The starting design is a 63-residue helical minibinder set against a HAD-IB family hydrolase from a Candidatus Parcubacteria bacterium.

Target sequence: MKIAAFFDVDNVLVAGQTQQLMIFHFFRKRKIKFEKIPLLLRISLWFLLYKIGVVSEGFGLMEEGYKLVKGLRVQEFNDLLYNFFKSEVKPRIYPQALEKINFHKKQGHEIVLVSKSNKNLVDIIKNYLQLSFSIATELEVENEILTGKIKGDIIHGEKKLEAIKKLVPEKEWNLKESYAYGDHYSDLPLLRAVKHACVVNPDRKLKKEAEKNGWPIFYWQLKT

Starting binder: MEEVAEALFGLRFAADEFDRFGDDPAVRARVERKRDRYLQVLREEGLPELADIIERHMAIFMQ

A model of the two together, with the target as the first chain:
């Protein structure tokens, strides 16, 4: 049986929400075709209205965001993601996250990224940090072209724990001895399933739950 | 249209910063300045009713 350390990416490993940073980066670099600008405006408005409580959570509109990359070749998309990684993601990796990763490597733990972000980006991060495995939202591909749809589930909330549990027989992970690092209230199913629930820069709801359960809270910062 | 998208993303990023770090008065002040700047961009781009809706809900969110 193996001990794992499950790391969320957004606001745990990386300062910020990588999907929103990615879309904004493509917009700023003029990589979004003119005919898709109305969709971009709708998505950017939805990201805001959802955050400030005007609209309810809706994964359907989250899937709409991937239509912005419909029609790109996978290699072209991966090249854009690598440039995005270098300019926006790499500088936002928390030094304190790297210290925790190093601790887990020294303990011989399997380090697993678990993220709602697309697996192409998450795998760039995984490979850069030389980590063991990733569980992330997969994008549908036909004939090496992105269809604009996801394949399977968005890896969010309970779907994170479901995806981990499906791999337990193969990976031989012992969740009751394992670690999980989360930042958002939706991470509760996973945080409750492991022995060492670790909370990083939590939103207000998760902070209250962590205090109630006696879970350690870490406040990580980027260097100035 | 580009100014509107930048403002909406800017408002979203500011709300995230407040949600995580808004107990710090310096962070709160910075978020309030960003909010006011981006709301003004929306008004200047011809979206004053949208700016008013966002302003009201951000005030509630930031309480």
């Amino acid at each position: 049986m193996k001990i794992a350390a499950f790391f969320d990416v957004d606001n745990v490993l990386v300062a910020g929400q990588t999907q929103q940073l990615m879309i904004f980066h493509f917009f700023r670099k003029r990589k979004i075709k003119f005919e898709k600008i109305p969709l971009l405006l709708r998505i950017s408005l939805w990201f805001l209205l959802y955050k400030i409580g005007v609209v309810s959570e809706g994964f359907g509109l989250m899937e709409e965001g991937y239509k912005l990359v419909k029609g790109l070749r996978v290699q072209e998309f991966n090249d854009l993601l690598y440039n995005f990684f270098k300019s926006e993601v790499k500088p936002r990796i928390y030094p304190q996250a790297l210290e925790k990763i190093n601790f887990h490597k020294k303990q011989g733990h399997e380090i697993v990224l678990v993220s709602k972000s697309n697996k192409n980006l998450v795998d760039i991060i995984k490979n850069y940090l030389q980590l063991s495995f990733s569980i992330a939202t997969e994008l549908e591909v036909e004939n090496e072209i992105l269809t604009g749809k996801i394949k399977g589930d968005i890896i969010h909330g309970e779907k994170k724990l479901e995806a981990i549990k499906k791999l337990v027989p193969e990976k031989e992970w012992n969740l009751k001895e394992s670690y999980a690092y989360g930042d958002h209230y939706s991470d509760l199913p996973l945080l409750r399933a492991v022995k060492h629930a670790c909370v990083v820069n939590p939103d207000r709801k998760l902070k209250k739950e962590a205090e109630k359960n006696g879970w350690p809270i870490f406040y990580w910062q980027l260097k100035t | 249209m580009e100014e509107v998208a930048e403002a909406l993303f800017g408002l979203r990023f500011a709300a995230d910063e407040f949600d995580r770090f808004g107990d710090d008065p310096a962070v709160r002040a910075r978020v309030e300045r960003k909010r006011d700047r981006y709301l003004q961009v929306l008004r200047e781009e011809g979206l004053p009713e949208l700016a008013d809706i966002i302003e009201r809900h951000m005030a509630i969110f930031m309480q």

The binder's first helix supplies most of the interface. Its Ala5, Leu8, Phe9 and Phe13 face a largely hydrophobic surface that includes target Phe24, Phe27, Leu40 and Leu45. Further along, binder Asp16 and Asp19 pair with target Lys51, Asp19 also reaches target Arg204, and binder Arg20 pairs with target Asp183. The binder's third helix lies against target Leu45, Leu48 and Ile52.

All structures and outcomes here are computed, so each verdict reflects a predicted interface and not a laboratory measurement. Each step is compared with the baseline, the best design up to that point.

## Step 1: position 12

p.Arg12Lys is predicted to be harmless, ranking about level with the start. Binder Arg12 lies against target Gln20, Leu48 and Lys51 and hydrogen bonds to the backbone of target Phe47. Lysine keeps these neighbours and hydrogen bonds to Gln20 instead. One long, positive side chain apparently stands in for the other, and the baseline is unchanged.

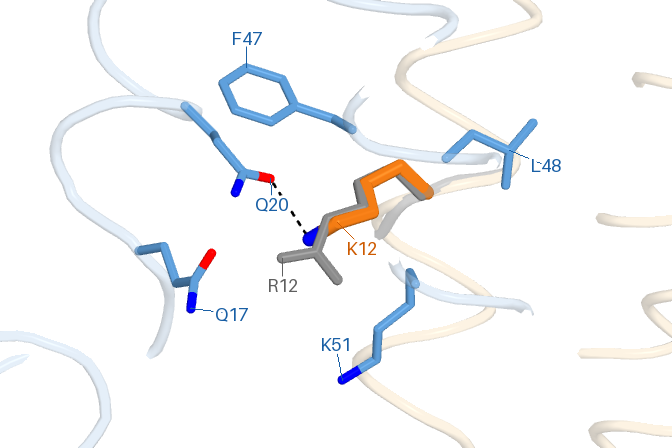
Binder p.Arg12Lys beside target Gln20, Phe47, Leu48 and Lys51, with the old side chain gray, the new one orange and target residues blue. These views use one predicted model apiece and draw its polar contacts as dashes; the discussion ignores those that don't recur across predictions.

## Step 2: positions 8, 20 and 54

With p.Leu8Trp/p.Arg20Tyr/p.Ile54Tyr, the modelled interaction gets much weaker. In the baseline, binder Leu8 sits against target Ser44 and Leu45, binder Ile54 against target Leu48, and binder Arg20 forms its salt bridge with target Asp183. The variant cannot be placed reliably, so its contacts are unknown. Crowding by the large rings and loss of the charge are both plausible causes.

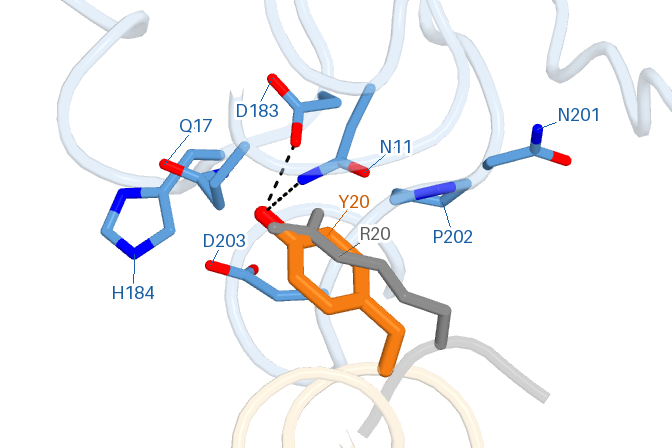
Binder p.Arg20Tyr with target Asn11, Asp183, Asn201 and Asp203.

## Step 3: positions 16 and 19

p.Asp16Glu/p.Asp19Pro ranks far worse, and its position on the target is too uncertain to interpret. Both binder aspartates originally pair with target Lys51. Glutamate preserves the charge, whereas proline removes the partner of target Arg204 and lacks the backbone NH needed for helical hydrogen bonding. That makes proline the likelier cause, though it is not tested alone.

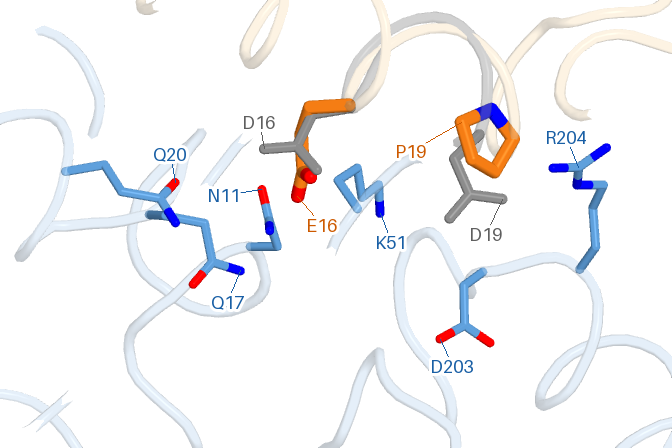
Binder p.Asp16Glu/p.Asp19Pro laid onto the earlier design's pose, near target Lys51, Asp203 and Arg204.

## Step 4: positions 12 and 18

p.Arg12Pro/p.Phe18Leu is predicted to be severely damaging. Binder Pro12 still meets target Phe47 and Leu48, but loses the arginine's hydrogen bond and its reach to target Gln20 and Lys51. Binder Phe18 only grazes target Arg204, so leucine gives up little direct contact. Contacts also shift at binder Val4, Glu6 and Leu8, which would fit a proline distorting the main binding helix.

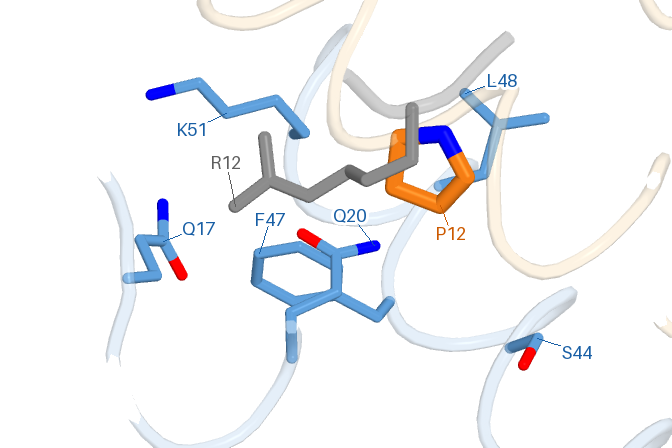
Binder p.Arg12Pro with target Gln20, Ser44, Phe47, Leu48 and Lys51.

## Step 5: positions 12, 16 and 20

p.Arg12Glu/p.Asp16Asn/p.Arg20Met is predicted to weaken binding. Binder Glu12 touches target Phe47 and Leu48 without forming a salt bridge to nearby Lys51. Binder Asn16 reduces the salt bridge with target Lys51 to a hydrogen bond, and binder Met20 keeps only the contact with target Asn11. The bridges from binder Asp19 to target Arg204 and binder Asp23 to target Lys207 also vanish. This thinning of the charged network probably matters, but the changes cannot be separated.

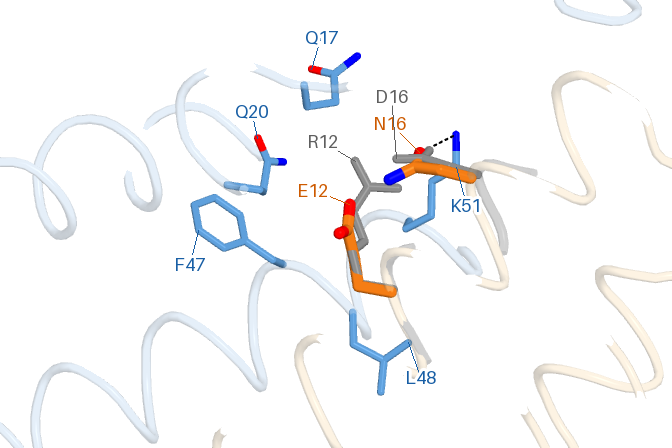
Binder p.Arg12Glu/p.Asp16Asn with target Gln20, Phe47, Leu48 and Lys51.

## Step 6: positions 2, 5 and 12

The variant p.Glu2Asp/p.Ala5Tyr/p.Arg12Lys ranks much worse. Binder Asp2 preserves the salt bridge with target Arg30, and Lys12 was harmless alone, so suspicion falls on Tyr5. Where alanine touches only target Phe27, the ring also reaches target Phe24, Leu40, Leu41 and Ser44. Meanwhile, binder Phe9 loses target Leu40 and binder Phe13 loses target Phe24. The tyrosine seems to gain contact at its neighbours' expense.

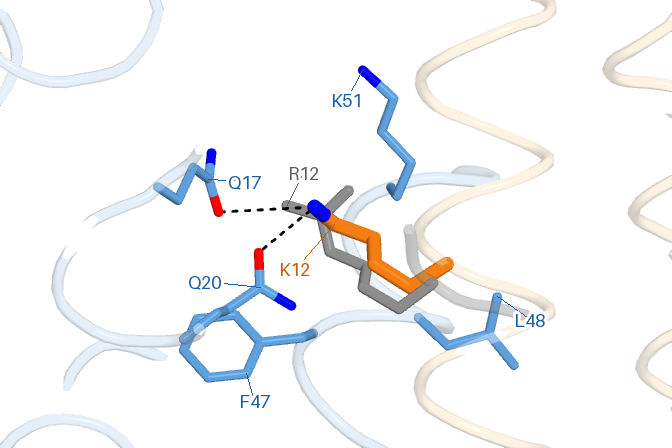
Binder p.Arg12Lys, one of this step's changes, with target Gln20, Phe47, Leu48 and Lys51.

## Step 7: position 6

p.Glu6Tyr makes the modelled interaction stronger. Like the glutamate, binder Tyr6 rests against target Phe24 and Phe27, and it also reaches target Arg28. Elsewhere, binder Arg12 gains a hydrogen bond to target Gln20. An aromatic ring is a reasonable match for phenylalanines and an arginine, although a small adjustment of the whole helix could also explain the gain. Tyr6 enters the baseline.

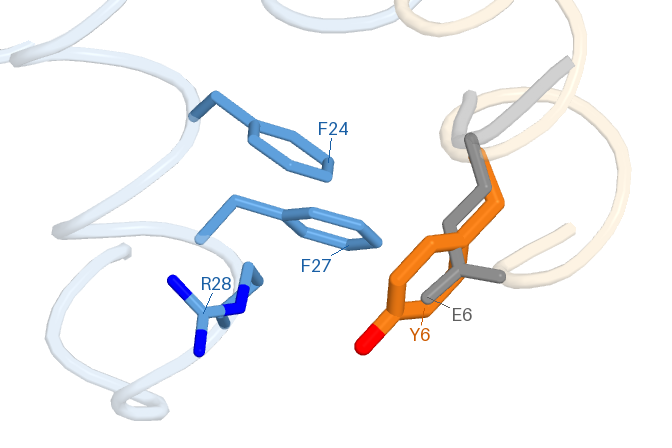
Binder p.Glu6Tyr with target Phe24, Phe27 and Arg28.

## Step 8: positions 8 and 12

p.Leu8Gln/p.Arg12Thr is predicted to be advantageous. Binder Gln8 keeps leucine's contacts with target Ser44 and Leu45, and its amide adds hydrogen bonds to Ser44 and the backbone of target Leu41. Binder Thr12 stays against target Phe47, hydrogen bonds to the backbone of target Leu48, and removes a positive charge from beside target Lys51. Binder Phe9 now reaches target Phe47 too, perhaps because the smaller neighbour leaves room. Either change could be responsible, and both are carried forward.

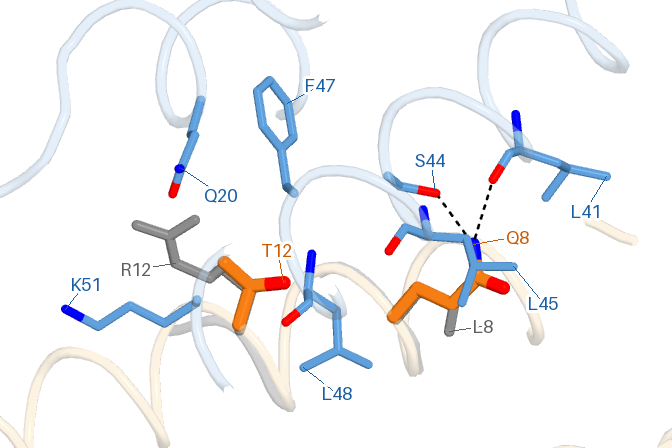
Binder p.Leu8Gln/p.Arg12Thr with target Leu41, Ser44, Leu45, Phe47, Leu48 and Lys51.

## Step 9: positions 16, 20 and 61

p.Asp16Gly/p.Arg20Gln/p.Phe61Met ranks worse than the baseline. Binder Gly16 has no side chain to pair with target Lys51, and glycine tends to destabilize helices. Binder Gln20 replaces the salt bridge to target Asp183 with a hydrogen bond. Binder Met61 keeps target Ile52 but loses Lys51 and the backbone hydrogen bond to Arg204. With binder Asp19 also releasing target Arg204, the likely cost is spread across the charged end of the site.

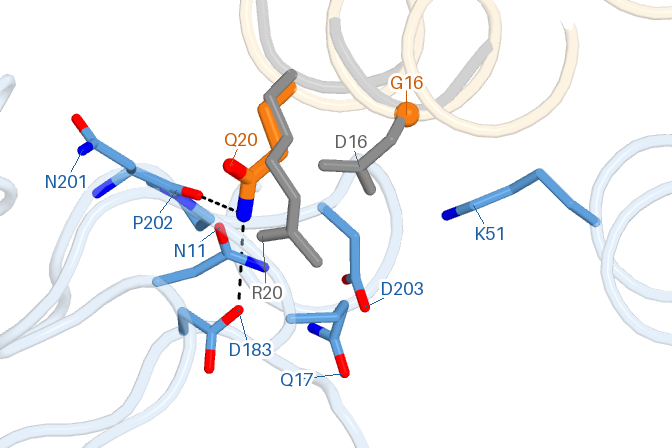
Binder p.Asp16Gly/p.Arg20Gln with target Asn11, Lys51, Asp183 and Asn201.

## Step 10: positions 9 and 19

p.Phe9Lys/p.Asp19Glu is predicted to weaken binding sharply. Binder Phe9 is surrounded by target Gln20, Ile23, Phe24, Leu40, Ser44 and Phe47. Lysine leaves most of this pocket, touching target Leu21 and Phe24 and approaching the like charge of target Arg92. Binder Glu19 keeps the bridge to target Lys51 but meets target Arg204 through a backbone hydrogen bond instead. Vacating the hydrophobic pocket is probably the larger loss.

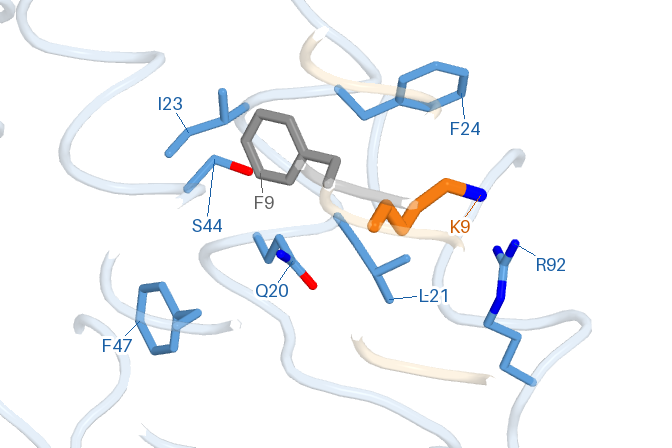
Binder p.Phe9Lys with target Leu21, Ile23, Phe24, Phe47 and Arg92.

## Step 11: positions 9, 19 and 61

The modelled interaction gets weaker with p.Phe9Tyr/p.Asp19Gln/p.Phe61Tyr. Binder Tyr9 retains target Gln20, Phe24 and Ser44 but loses Ile23, Leu40 and Phe47, suggesting that the hydroxyl sits poorly in the nonpolar part of the pocket. Binder Gln19 trades its salt bridges for a hydrogen bond to target Lys51, and binder Tyr61 keeps only target Ile52. Each change looks conservative, yet each gives something up.

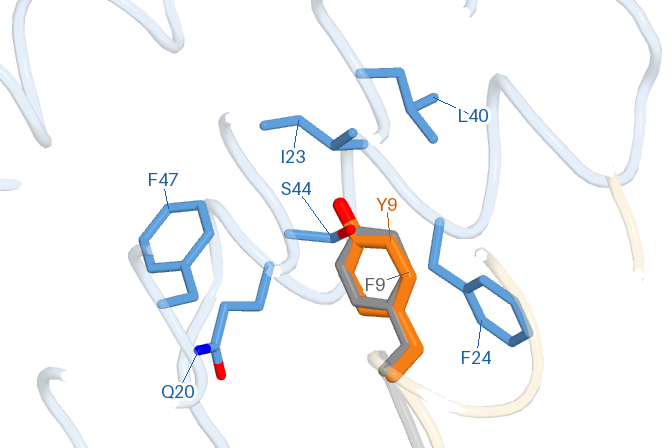
Binder p.Phe9Tyr with target Gln20, Ile23, Phe24, Leu40, Ser44 and Phe47.

## Step 12: positions 2, 6 and 23

p.Glu2Asp/p.Tyr6Arg/p.Asp23His is predicted to be tolerated, with essentially no change in rank. Binder Asp2 behaves like the glutamate, while binder Arg6 keeps target Phe27 but loses Phe24 and Arg28. In the loop, binder His23 exchanges the bridge to target Lys207 for contact with target Tyr219. Unless the effects cancel, these positions are forgiving, and the ring at position 6 is not essential. The baseline stays as it is.

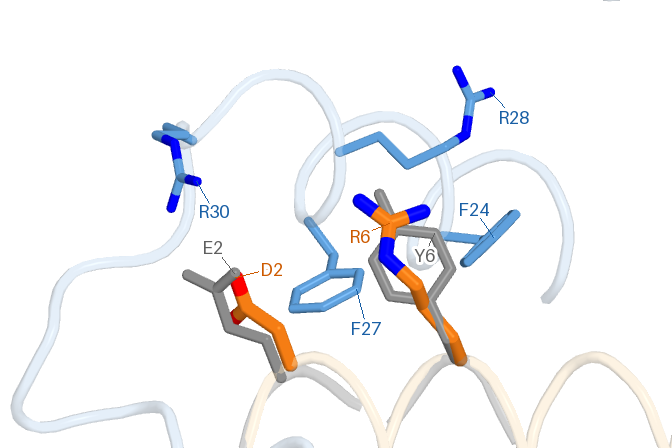
Binder p.Glu2Asp/p.Tyr6Arg with target Phe24, Phe27, Arg28 and Arg30.

## Step 13: positions 9, 21 and 50

p.Phe9Glu/p.Phe21Gln/p.Leu50Gln is predicted to be very harmful. Binder Glu9 forms a salt bridge with target Arg28, but of its former neighbours keeps only Phe24. Binder Gln21 loses target Asn201, while binder Gln50 still touches target Leu45. As with lysine, a charge at position 9 abandons the pocket, and the new bridge does not appear to compensate.

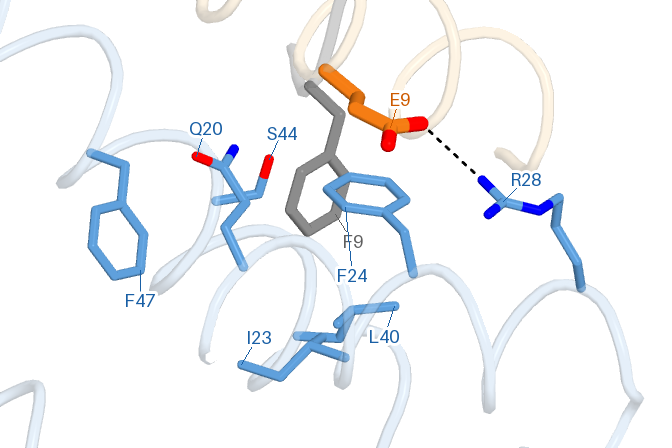
Binder p.Phe9Glu with target Ile23, Phe24, Arg28, Leu40 and Phe47.

## Step 14: positions 5, 6 and 10

p.Ala5Ile/p.Tyr6Glu/p.Gly10Gln ranks better. Binder Ile5 extends beyond target Phe27 to Leu40 and Leu41, filling hydrophobic space that alanine leaves open. Position 6 returns to glutamate, which now forms a salt bridge with target Arg28. Binder Gln10 only brushes the target, but may steady the helix by replacing glycine. Binder Asp16 also gains a hydrogen bond to target Asn11, while binder Asp23 loses its bridge. The credit cannot be divided, and all three changes join the baseline.

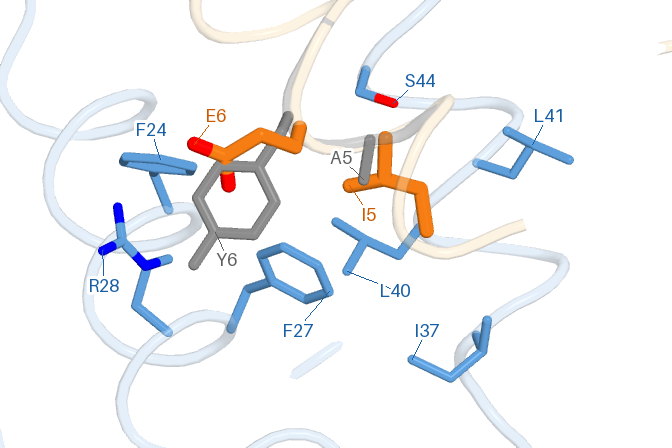
Binder p.Ala5Ile/p.Tyr6Glu with target Phe24, Phe27, Arg28, Leu40 and Leu41.

## Step 15: position 5

p.Ile5Met alone makes the modelled interaction much weaker. Methionine touches the same target residues, Phe27, Leu40 and Leu41, so its own contacts do not explain the drop. However, binder Phe9 loses target Leu40 and Phe47, and binder Phe13 loses target Phe24. This echoes Tyr5 and suggests that a longer side chain here unseats the neighbouring rings.

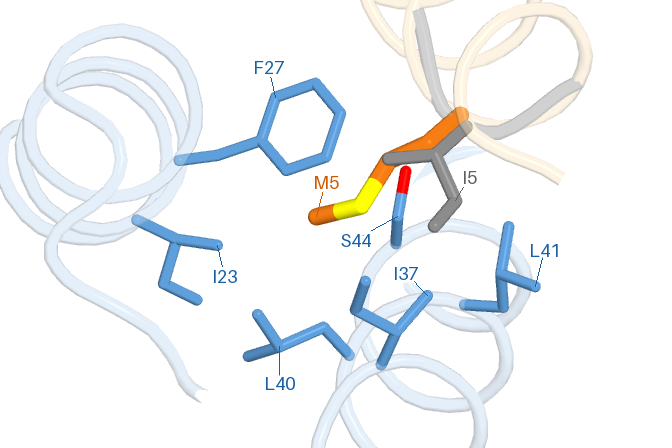
Binder p.Ile5Met with target Phe27, Leu40 and Leu41.

## Step 16: position 2

p.Glu2Lys is predicted to be harmless, leaving the rank about the same. In this baseline, binder Glu2 touches target Phe27 but no longer pairs with Arg30. Lysine keeps that contact, and its nearness to target Arg30 has no evident cost, perhaps because water screens charges at the rim. The baseline retains Glu2.

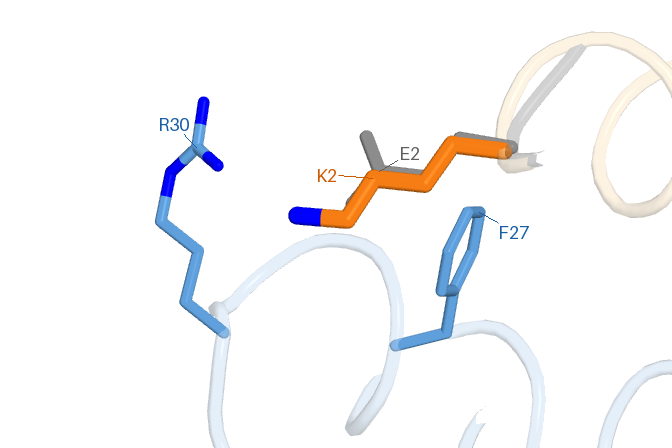
Binder p.Glu2Lys with target Phe27 and Arg30.

## Step 17: positions 5 and 12

p.Ile5Leu/p.Thr12Arg is predicted to be damaging. Binder Leu5 meets the same target residues as isoleucine, with different branching. Binder Arg12 regains its hydrogen bond to target Gln20 but again brings positive charge near target Lys51. Binder Phe9 loses target Phe47, and binder Phe61 loses target Lys51. Either leucine's shape or arginine's bulk and charge could account for this.

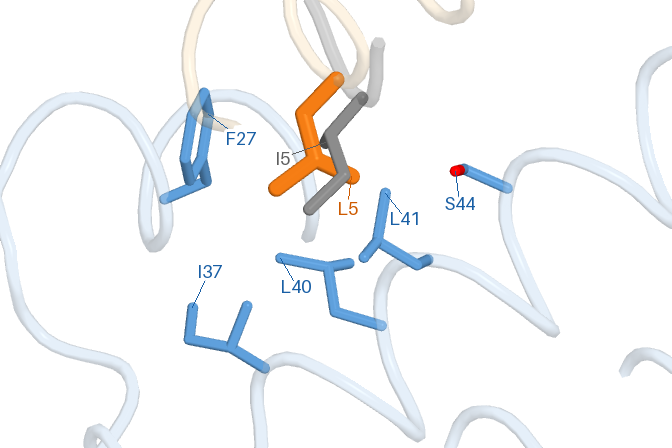
Binder p.Ile5Leu with target Phe27, Leu40, Leu41 and Ser44.

## Step 18: positions 13 and 19

p.Phe13Asn/p.Asp19Gln ranks worse. Binder Phe13 covers target Gln20, Leu21 and Phe24, which the smaller, polar asparagine hardly reaches. Binder Gln19 again offers a hydrogen bond to target Lys51 in place of the bridges to Lys51 and Arg204. Lost hydrophobic cover and lost charge pairing may both contribute.

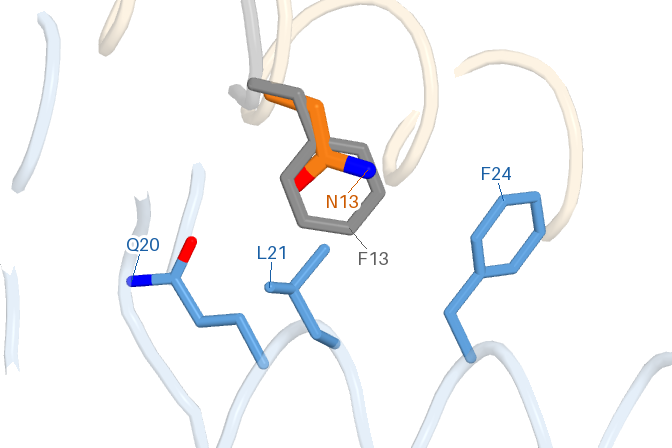
Binder p.Phe13Asn with target Gln20, Leu21 and Phe24.

## What the predictions favor

The best design is the one from step 14. It carries p.Ala5Ile/p.Leu8Gln/p.Gly10Gln/p.Arg12Thr, ranks far better than the start and has a confidently predicted interface.

Final binder: MEEVIEAQFQLTFAADEFDRFGDDPAVRARVERKRDRYLQVLREEGLPELADIIERHMAIFMQ

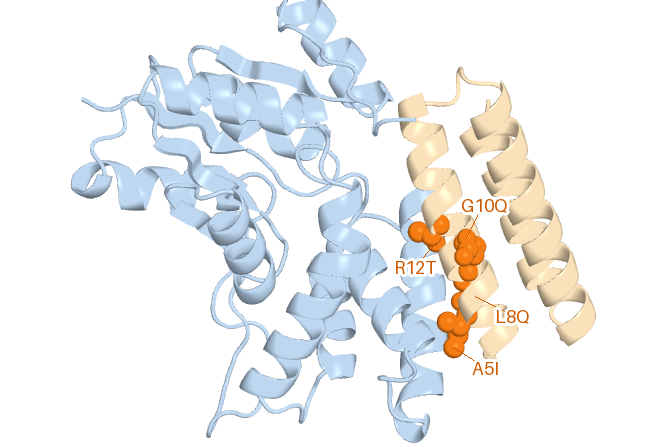
The final complex, with the target pale blue, the binder pale orange and side chains that differ from the start as orange spheres.

On the target's hydrophobic face, the predictions favor phenylalanine at binder position 9, in the pocket lined by target Ile23, Phe24, Leu40 and Phe47, and at position 13, over target Leu21 and Phe24. Compact, branched isoleucine suits position 5. Glutamine at 8, hydrogen bonding to target Ser44, works together with a small threonine at 12.

At the charged end, they favor keeping binder Asp16 and Asp19 opposite target Lys51 and Arg204, binder Arg20 opposite target Asp183, and binder Phe61 against target Lys51 and Ile52. This evidence, like that for positions 9 and 13, comes from combined changes. Binder positions 2 and 6, and probably 23, allow more variety.

The predictions argue against proline in the first helix, polar replacements for binder Phe9 or Phe13, removal of the paired charges, and longer or bulkier residues at position 5, where extra reach seems to disturb the fit of the neighbouring rings.